# Mutating a minibinder against Vibrio CheC

The surface this binder covered on the Vibrio chemotaxis protein CheC was mostly helical, with a stretch of loop alongside. It combined a nonpolar patch of leucine, methionine and cysteine side chains with a run of aspartates and a basic area formed by a lysine and an arginine.

Target sequence: MSIQLTEDHEDFLKESLNISMGKAANKLAELIGLHVTLSVPQIMLASPEHLNRQLSYEETFHYTQQSFFGELSGEVITLLGKEGGTLLAREMCSLEDETQLQDSDLIDCMLDVSNILSGASLRGLCQQVEMNTRIQPPVILIPSRTPLPMDKWDQSLMLQVSFLIEAVKFESETIICFADNGLVQLLSRLDDYLQE

Starting binder, 77 residues: SEERRRLEARYRRLLREAMRAAEENAGTTNDDKIDFRGGVFLYLKLAQRAIEQGDYNSASKLLDKVVRLAELLRAAR

Predicted starting complex, target first:
């Protein structure tokens, strides 16, 4: 199935993502007590090759995955910079300089950060288009050990936003990938809103 | 130690308050209550681990974060 994004679709989605990701950034800032900056959202029809490229940086990023189902279905992949993630987790745990960060605490912090970024972003988008979805809790993803079934996402809609916490040099990226069925329904709903 | 006992008592009180609030907000659709509730329990979990490790300074700071998020959660109304 070939799907086309109009300029109006892109403008609506960018506006919706700016609102929802801004809310996500504010919630994360309240959780961690640090300022969070977000980038301009990027929207694309992408391929498995593009997604596989994003998944090829395991030396630099931790990855999490959250499946969502309902009127929209797909996956949310969150990239969390390893170096900055360690510094962020130390700050979240309020560790003194000499105290070792335990791996379980790092994982808990990264999962909670992912949950806020992914959850608020997806919920905000779904509220804007009045489509119901349920997002699963995040799990750690190791792309080299657990292949994702992303081959079915050829020319899938991907929504990408980057977050930066300068104080700890933490970089994160959230990628929302829609299943083909959900993409058609999403675009149909957007056409309804744009006619109003 | 006395410091440990004080932190454990504070932890238990804040945990009980968080559990009561979660029960009162069961089924809520308020996004802020959903997201800040997660943070409250995260910081409680981390504080418990800090107490167990004898890192009482970190535990105290983490419990302060619990209080702050609980206040934001109440203000989310």
């Amino acid at each position: 199935m070939s799907i086309q994004l109009t300029e109006d679709h892109e403008d609506f989605l960018k506006e919706s993502l700016n609102i929802s990701m801004g809310k996500a950034a504010n919630k994360l800032a309240e959780l961690i007590g640090l300022h969070v900056t977000l980038s301009v959202p990027q929207i694309m029809l992408a391929s498995p090759e593009h997604l596989n490229r994003q998944l090829s940086y395991e030396e630099t990023f931790h990855y999490t995955q959250q499946s969502f189902f309902g009127e929209l279905s797909g996956e949310v992949i969150t990239l969390l910079g390893k170096e900055g993630g360690t510094l962020l987790a130390r700050e979240m745990c309020s560790l003194e300089d000499e105290t070792q960060l335990q791996d379980s605490d790092l994982i808990d912090c990264m999962l909670d950060v992912s949950n806020i970024l992914s959850g608020a972003s997806l919920r905000g988008l779904c509220q804007q288009v009045e489509m119901n979805t349920r997002i699963q809790p995040p799990v750690i993803l190791i792309p080299s050990r657990t292949p994702l079934p992303m081959d079915k996402w050829d020319q899938s809609l991907m929504l990408q936003v980057s977050f930066l916490i300068e104080a700890v040099k933490f970089e994160s990226e959230t990628i929302i990938c829609f299943a083909d069925n959900g993409l058609v329904q999403l675009l149909s709903r957007l056409d309804d809103y744009l006619q109003e | 130690s006395e410091e440990r006992r004080r932190l454990e008592a504070r932890y238990r009180r804040l945990l009980r308050e968080a559990m009561r609030a979660a029960e009162e907000n069961a089924g809520t659709t308020n996004d802020d209550k959903i997201d800040f509730r997660g943070g409250v329990f995260l910081y409680l979990k981390l504080a418990q681990r800090a107490i167990e490790q004898g890192d009482y300074n970190s535990a105290s700071k983490l419990l302060d974060k619990v209080v702050r998020l609980a206040e934001l959660l109440r203000a989310a109304r």

All the structures and binding effects described here were computed, and none was measured.

In the starting model, the binder's second helix reached from target Lys27 and Arg123, past Leu31 and Met92, to Asp105, Asp108 and Asp112. Its third helix ran from the target's loop around Ser94 to target Glu30. Each step was made on, and compared with, the best design up to that point, called the parent.

## Step 1: L42G + K45N + K61I

The predicted binding verdict on L42G + K45N + K61I was strongly unfavorable. In the parent, binder Leu42 lay against target Asp108 and Asp112, binder Lys45 formed a salt bridge with Asp108, and binder Lys61 rested on target Ser94. The variant could not be placed reliably. Glycine removes a side chain and tends to destabilize helices, making L42G a plausible culprit, but the mutations were not separated.

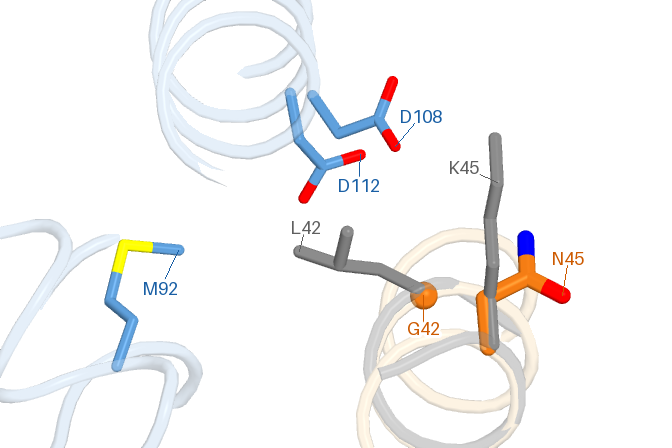
L42G and K45N, laid onto the parent's pose near target Met92, Asp108 and Asp112, with old side chains gray, new ones orange and target residues blue. These views use one predicted model apiece and draw its polar contacts as dashes; the text follows the consensus of the predictions, so the two can differ.

## Step 2: F36W + L42K + R49Y

With F36W + L42K + R49Y in helix 2, the binder's predicted affinity fell sharply. Binder Phe36 had leaned on target Lys27 and Glu30, while binder Arg49 had hydrogen-bonded to target Ser104 and paired with Asp105 and Asp108. No dependable complex emerged. A lysine replacing binder Leu42 might seem suited to the nearby aspartates, but any such attraction failed to rescue this combination.

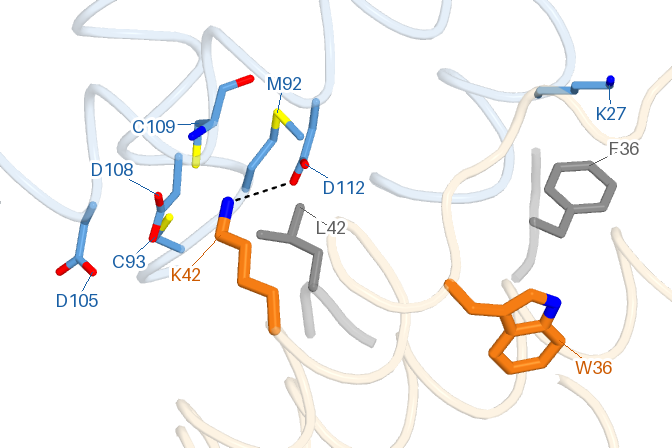
L42K and F36W, with target residues including Lys27, Asp105, Asp108 and Asp112.

## Step 3: L62V

The computed effect of L62V on binding was unfavorable. Binder Leu62, in helix 3, had sat against target Cys93, and with valine the binder's placement became uncertain. Valine is shorter and less comfortable in a helix, and either property may have mattered in this particular parent.

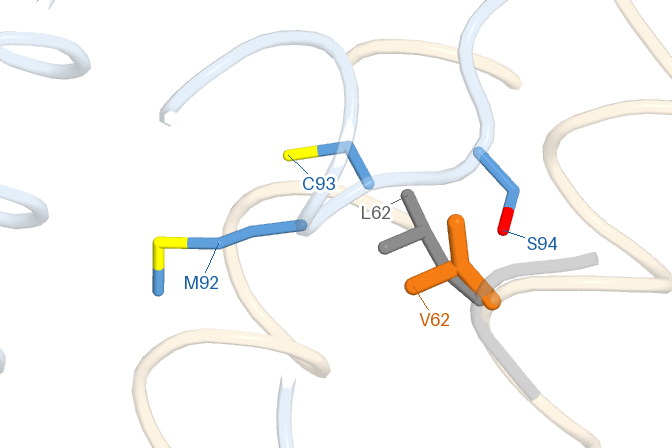
L62V beside target Met92, Cys93 and Ser94.

## Step 4: D32Q

For modelled binding to CheC, D32Q was very harmful. Binder Asp32, in helix 2, had formed a salt bridge with target Lys27, and the variant had no convincing docked arrangement. Glutamine is polar but uncharged, which suggests that hydrogen-bonding ability alone could not replace the carboxylate. The starting design remained the parent.

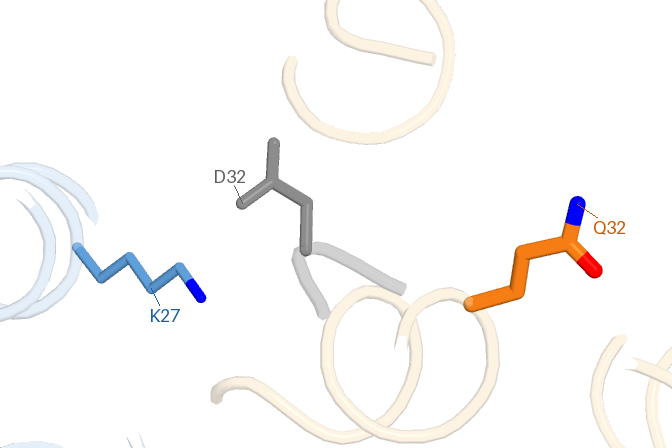
D32Q, laid onto the parent's pose, with target Lys27.

## Step 5: D31P

For D31P, the predicted verdict was strongly favorable. Binder Asp31 had both touched target Arg123 and formed a salt bridge with it, and proline kept only the packing. Nearby, binder Asp35 lost its own bridge to Arg123 and gained contact with target Ile116.

Giving up salt bridges can be cheap when they are exposed to water. Proline also fits well at the beginning of a helix, so it may have steadied this end of helix 2. D31P was carried forward.

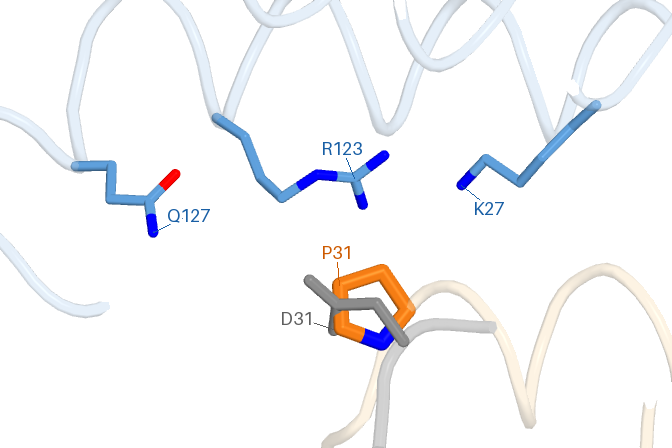
D31P with target Lys27, Arg123 and Gln127.

## Step 6: L42Y

Once the binder carried L42Y, its expected affinity dropped steeply. Binder Leu42 had fitted against target Asp108 and Asp112, and the tyrosine variant gave no trustworthy pose. The rigid ring may have been a poor shape for that space. Unlike the earlier glycine and lysine mutations, this one came alone, so it showed that position 42 itself was sensitive.

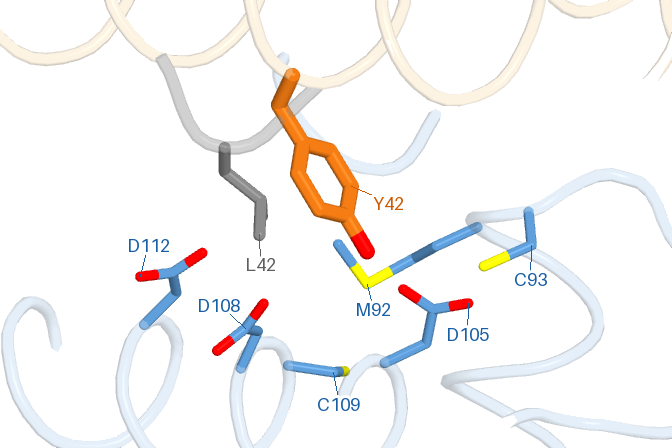
L42Y among target Met92, Cys93, Asp105, Asp108, Cys109 and Asp112.

## Step 7: D55H

D55H came out with a large favorable effect on computed binding. Binder Asp55, in the loop between helices 2 and 3, had only grazed target Leu95 and Thr99. Histidine just brushed Thr99, and binder Arg49 lost a hydrogen bond to target Ser104.

These contacts did not explain the gain. One possibility is that removing a negative charge eased repulsion from an acidic part of the target. D55H joined D31P in the parent.

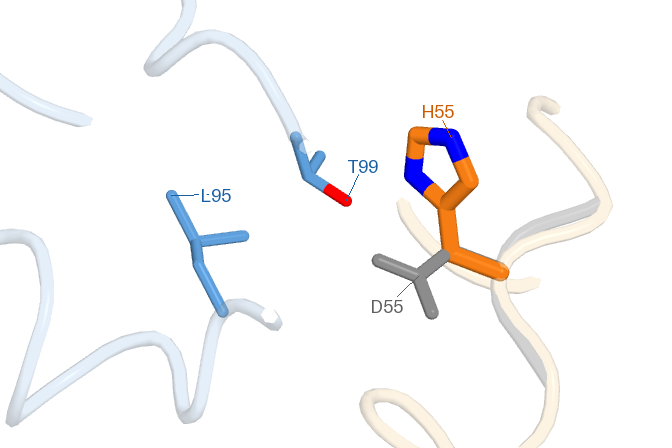
D55H near target Leu95 and Thr99.

## Step 8: Y43K

For predicted binding, Y43K was severely damaging. Binder Tyr43, in helix 2, had nestled against target Leu31 and Met92 and hydrogen-bonded to the Leu31 backbone. With lysine, the complex could not be modelled with confidence. Replacing an aromatic ring with a flexible, charged chain probably left this nonpolar patch poorly covered.

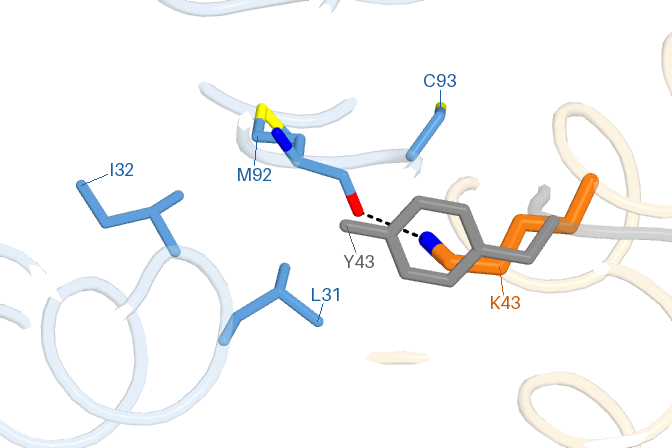
Y43K with target Leu31, Ile32, Met92 and Cys93.

## Step 9: R49S + L62V + L69A

Looking at R49S + L62V + L69A, the modelled binding verdict was favorable. Binder Arg49 had contacted target Ser104 and bridged to Asp105 and Asp108, whereas serine simply hydrogen-bonded to Asp105. Binder Val62 kept the contact with target Cys93. Binder Leu69 had covered target Glu30 and Leu31, while alanine scarcely reached Leu31.

Elsewhere, binder Phe36 gained contact with target Leu31, binder Leu42 and Leu46 both reached target Cys109, and binder Lys45 lost its bridge to target Asp108. Smaller side chains may have let helix 2 settle more snugly. No single mutation can take the credit, and L62V alone had hurt in an earlier parent. All three were carried forward.

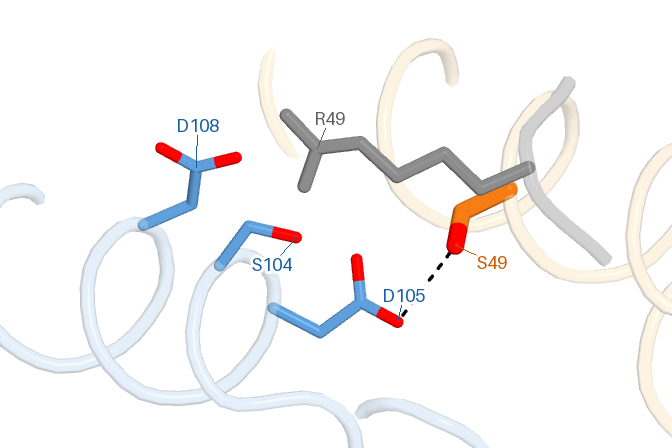
R49S with target Ser104, Asp105 and Asp108.

## Step 10: F36Y

With F36Y, the binder's predicted affinity held about steady. Both rings lay against target Lys27 and Leu31, so the added hydroxyl apparently found neither a useful partner nor an obstacle. The parent kept Phe36.

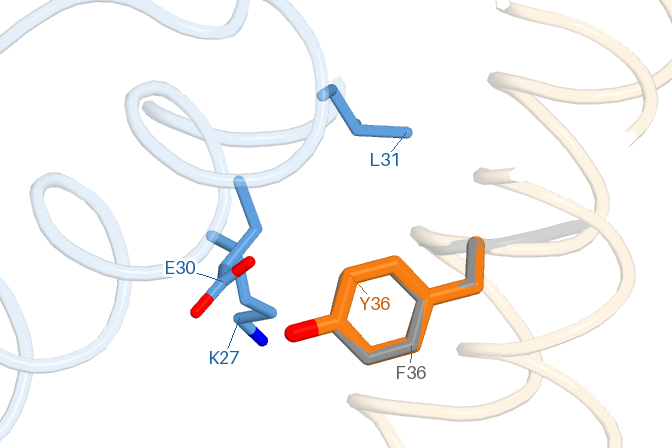
F36Y beside target Lys27, Glu30 and Leu31.

## Step 11: P31D + L46N + A69F

The calculated effect of P31D + L46N + A69F on binding was strongly unfavorable. Binder Asp31 recovered its salt bridge with target Arg123. Binder Asn46 still touched target Cys93 but lost leucine's contacts with Asp105 and Cys109. Binder Phe69 pressed against target Glu30 and Leu31, while binder Phe36 came away from target Lys27 and Leu31, and binder Leu72 from target Glu30.

The bulky new ring may have displaced its neighbors. However, the set also undid the helpful proline and put a polar amide at a packing position, so the blame could not be assigned.

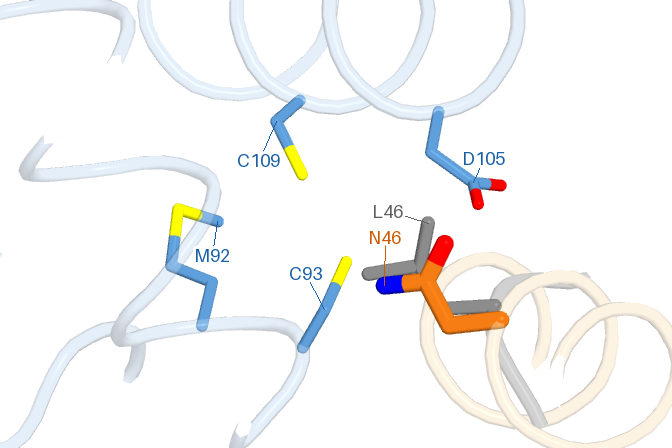
L46N with target Met92, Cys93, Asp105 and Cys109.

## Step 12: K65T

For binding as modelled, K65T was very harmful. Binder Lys65 had reached from helix 3 to hydrogen-bond with target Ser94 and the backbone of Glu91 and Met92. The variant had no reliable placement. A lysine amine suits the free carbonyls at the end of a target helix, and threonine was probably too short to serve them.

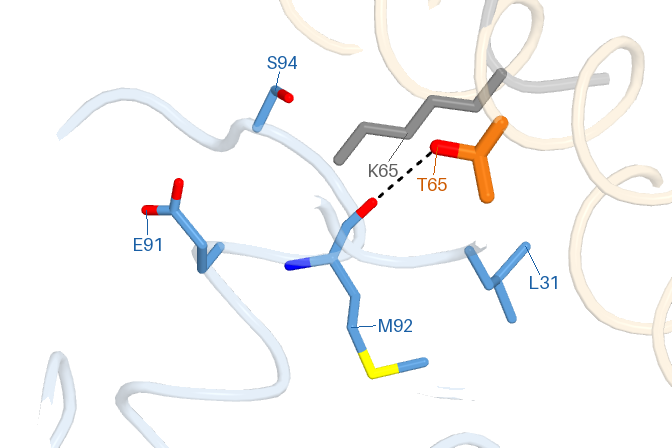
K65T with target Leu31, Glu91, Met92 and Ser94.

## Step 13: V62S

On V62S, the predicted binding verdict was neutral. Serine made only glancing contact with target Cys93, where valine had packed, and binder Tyr43 lost touch with target Met92. This parent seemed to depend little on bulk at position 62, so the earlier L62V penalty probably reflected its background. Val62 stayed.

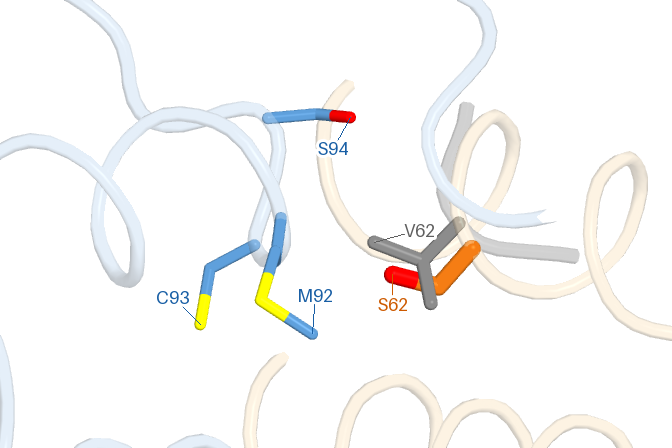
V62S beside target Met92, Cys93 and Ser94.

## Step 14: D32I

When the binder carried D32I, its computed affinity fell a long way. Isoleucine could not reproduce the salt bridge from binder Asp32 to target Lys27, and no credible pose was found. Both a polar and a nonpolar replacement had now fared badly, pointing to the negative charge as the likely requirement.

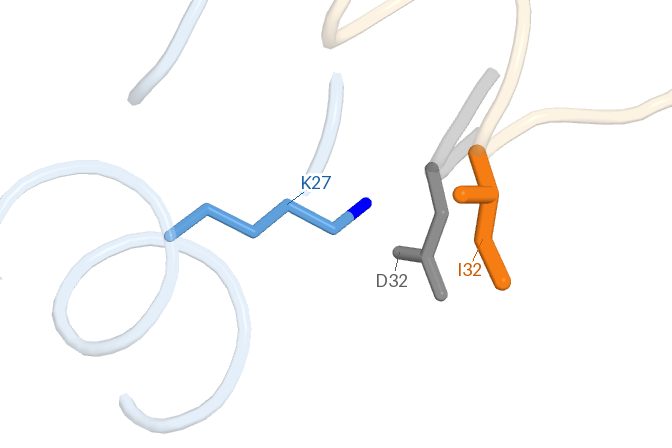
D32I with target Lys27.

## Step 15: Y43F

Y43F registered essentially no effect on predicted binding. Phenylalanine lost the hydrogen bond to the backbone of target Leu31 but still covered Leu31 and Met92, and binder Lys45 regained its bridge to target Asp108. Set beside Y43K, this suggested that the ring mattered more than the hydroxyl. The parent retained Tyr43.

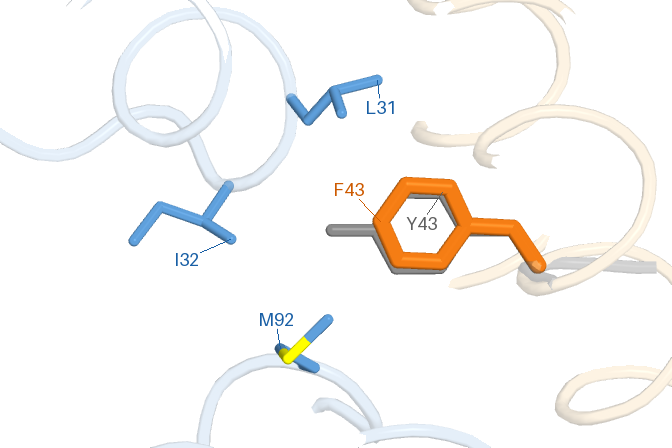
Y43F with target Leu31, Ile32 and Met92.

## Step 16: Q53A

For expected binding to CheC, Q53A was inconsequential. Binder Gln53, in helix 2, had rested against target Gln102 and hydrogen-bonded to it. Alanine hardly reached that residue, but binder Ser49 picked up a hydrogen bond to it, perhaps compensating. The mutation was not kept.

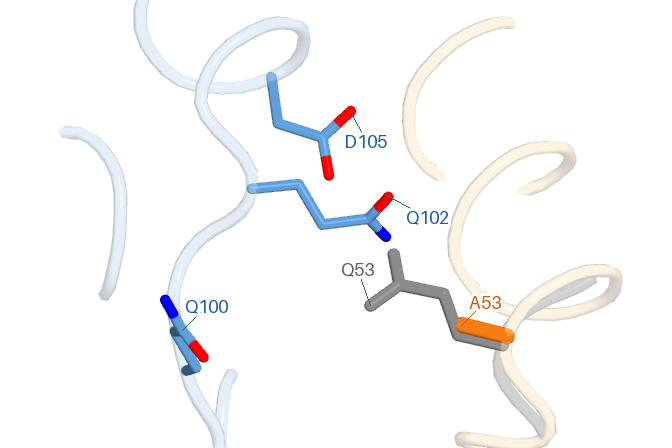
Q53A near target Gln100, Gln102 and Asp105.

## Step 17: Q53E

The computed binding verdict on Q53E was neutral. Glutamate stayed against target Gln102 without the hydrogen bond that binder Gln53 had made. Together with the alanine result, this implied that the bond contributed little. The parent was unchanged.

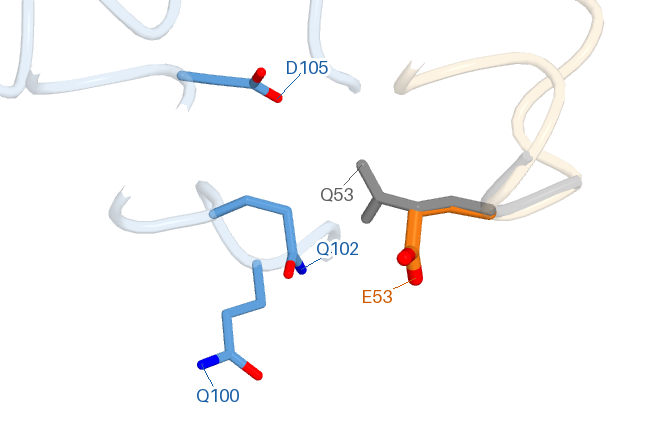
Q53E near target Gln100, Gln102 and Asp105.

## The resulting design and what CheC wants

The best design was the one from step 9, carrying D31P + R49S + D55H + L62V + L69A. It was predicted to bind far better than the start, and its interface was modelled with confidence.

Final sequence: SEERRRLEARYRRLLREAMRAAEENAGTTNPDKIDFRGGVFLYLKLAQSAIEQGHYNSASKVLDKVVRAAELLRAAR

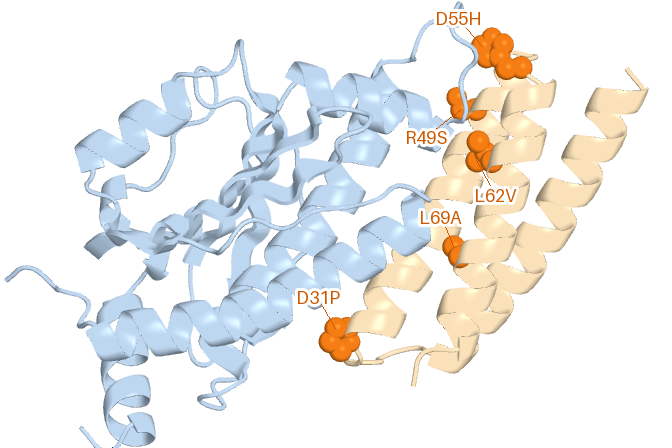
The whole final complex, with the target pale blue, the binder pale orange and side chains that differ from the start as orange spheres.

The predictions favored a binder anchored by an aspartate at 32 facing target Lys27, a leucine at 42 against target Asp108, Cys109 and Asp112, an aromatic ring at 43 over target Leu31 and Met92, and a lysine at 65 reaching the target backbone at Glu91 and Met92. They also preferred proline at binder position 31 and histidine at 55 to aspartate at either. Leucine at 46 and small residues at 49 and 69 looked useful, although that evidence came only from combined mutations.

There was latitude for either phenylalanine or tyrosine at binder positions 36 and 43, for alanine or glutamate at 53, and for serine at 62 in the final background. The changes to avoid, according to the models, were removing the charge at 32, swapping Leu42 for a bulky ring, putting a lysine at 43 and shortening Lys65. Salt bridges were best judged individually, since the one from binder Asp32 appeared essential while others disappeared as predicted binding improved.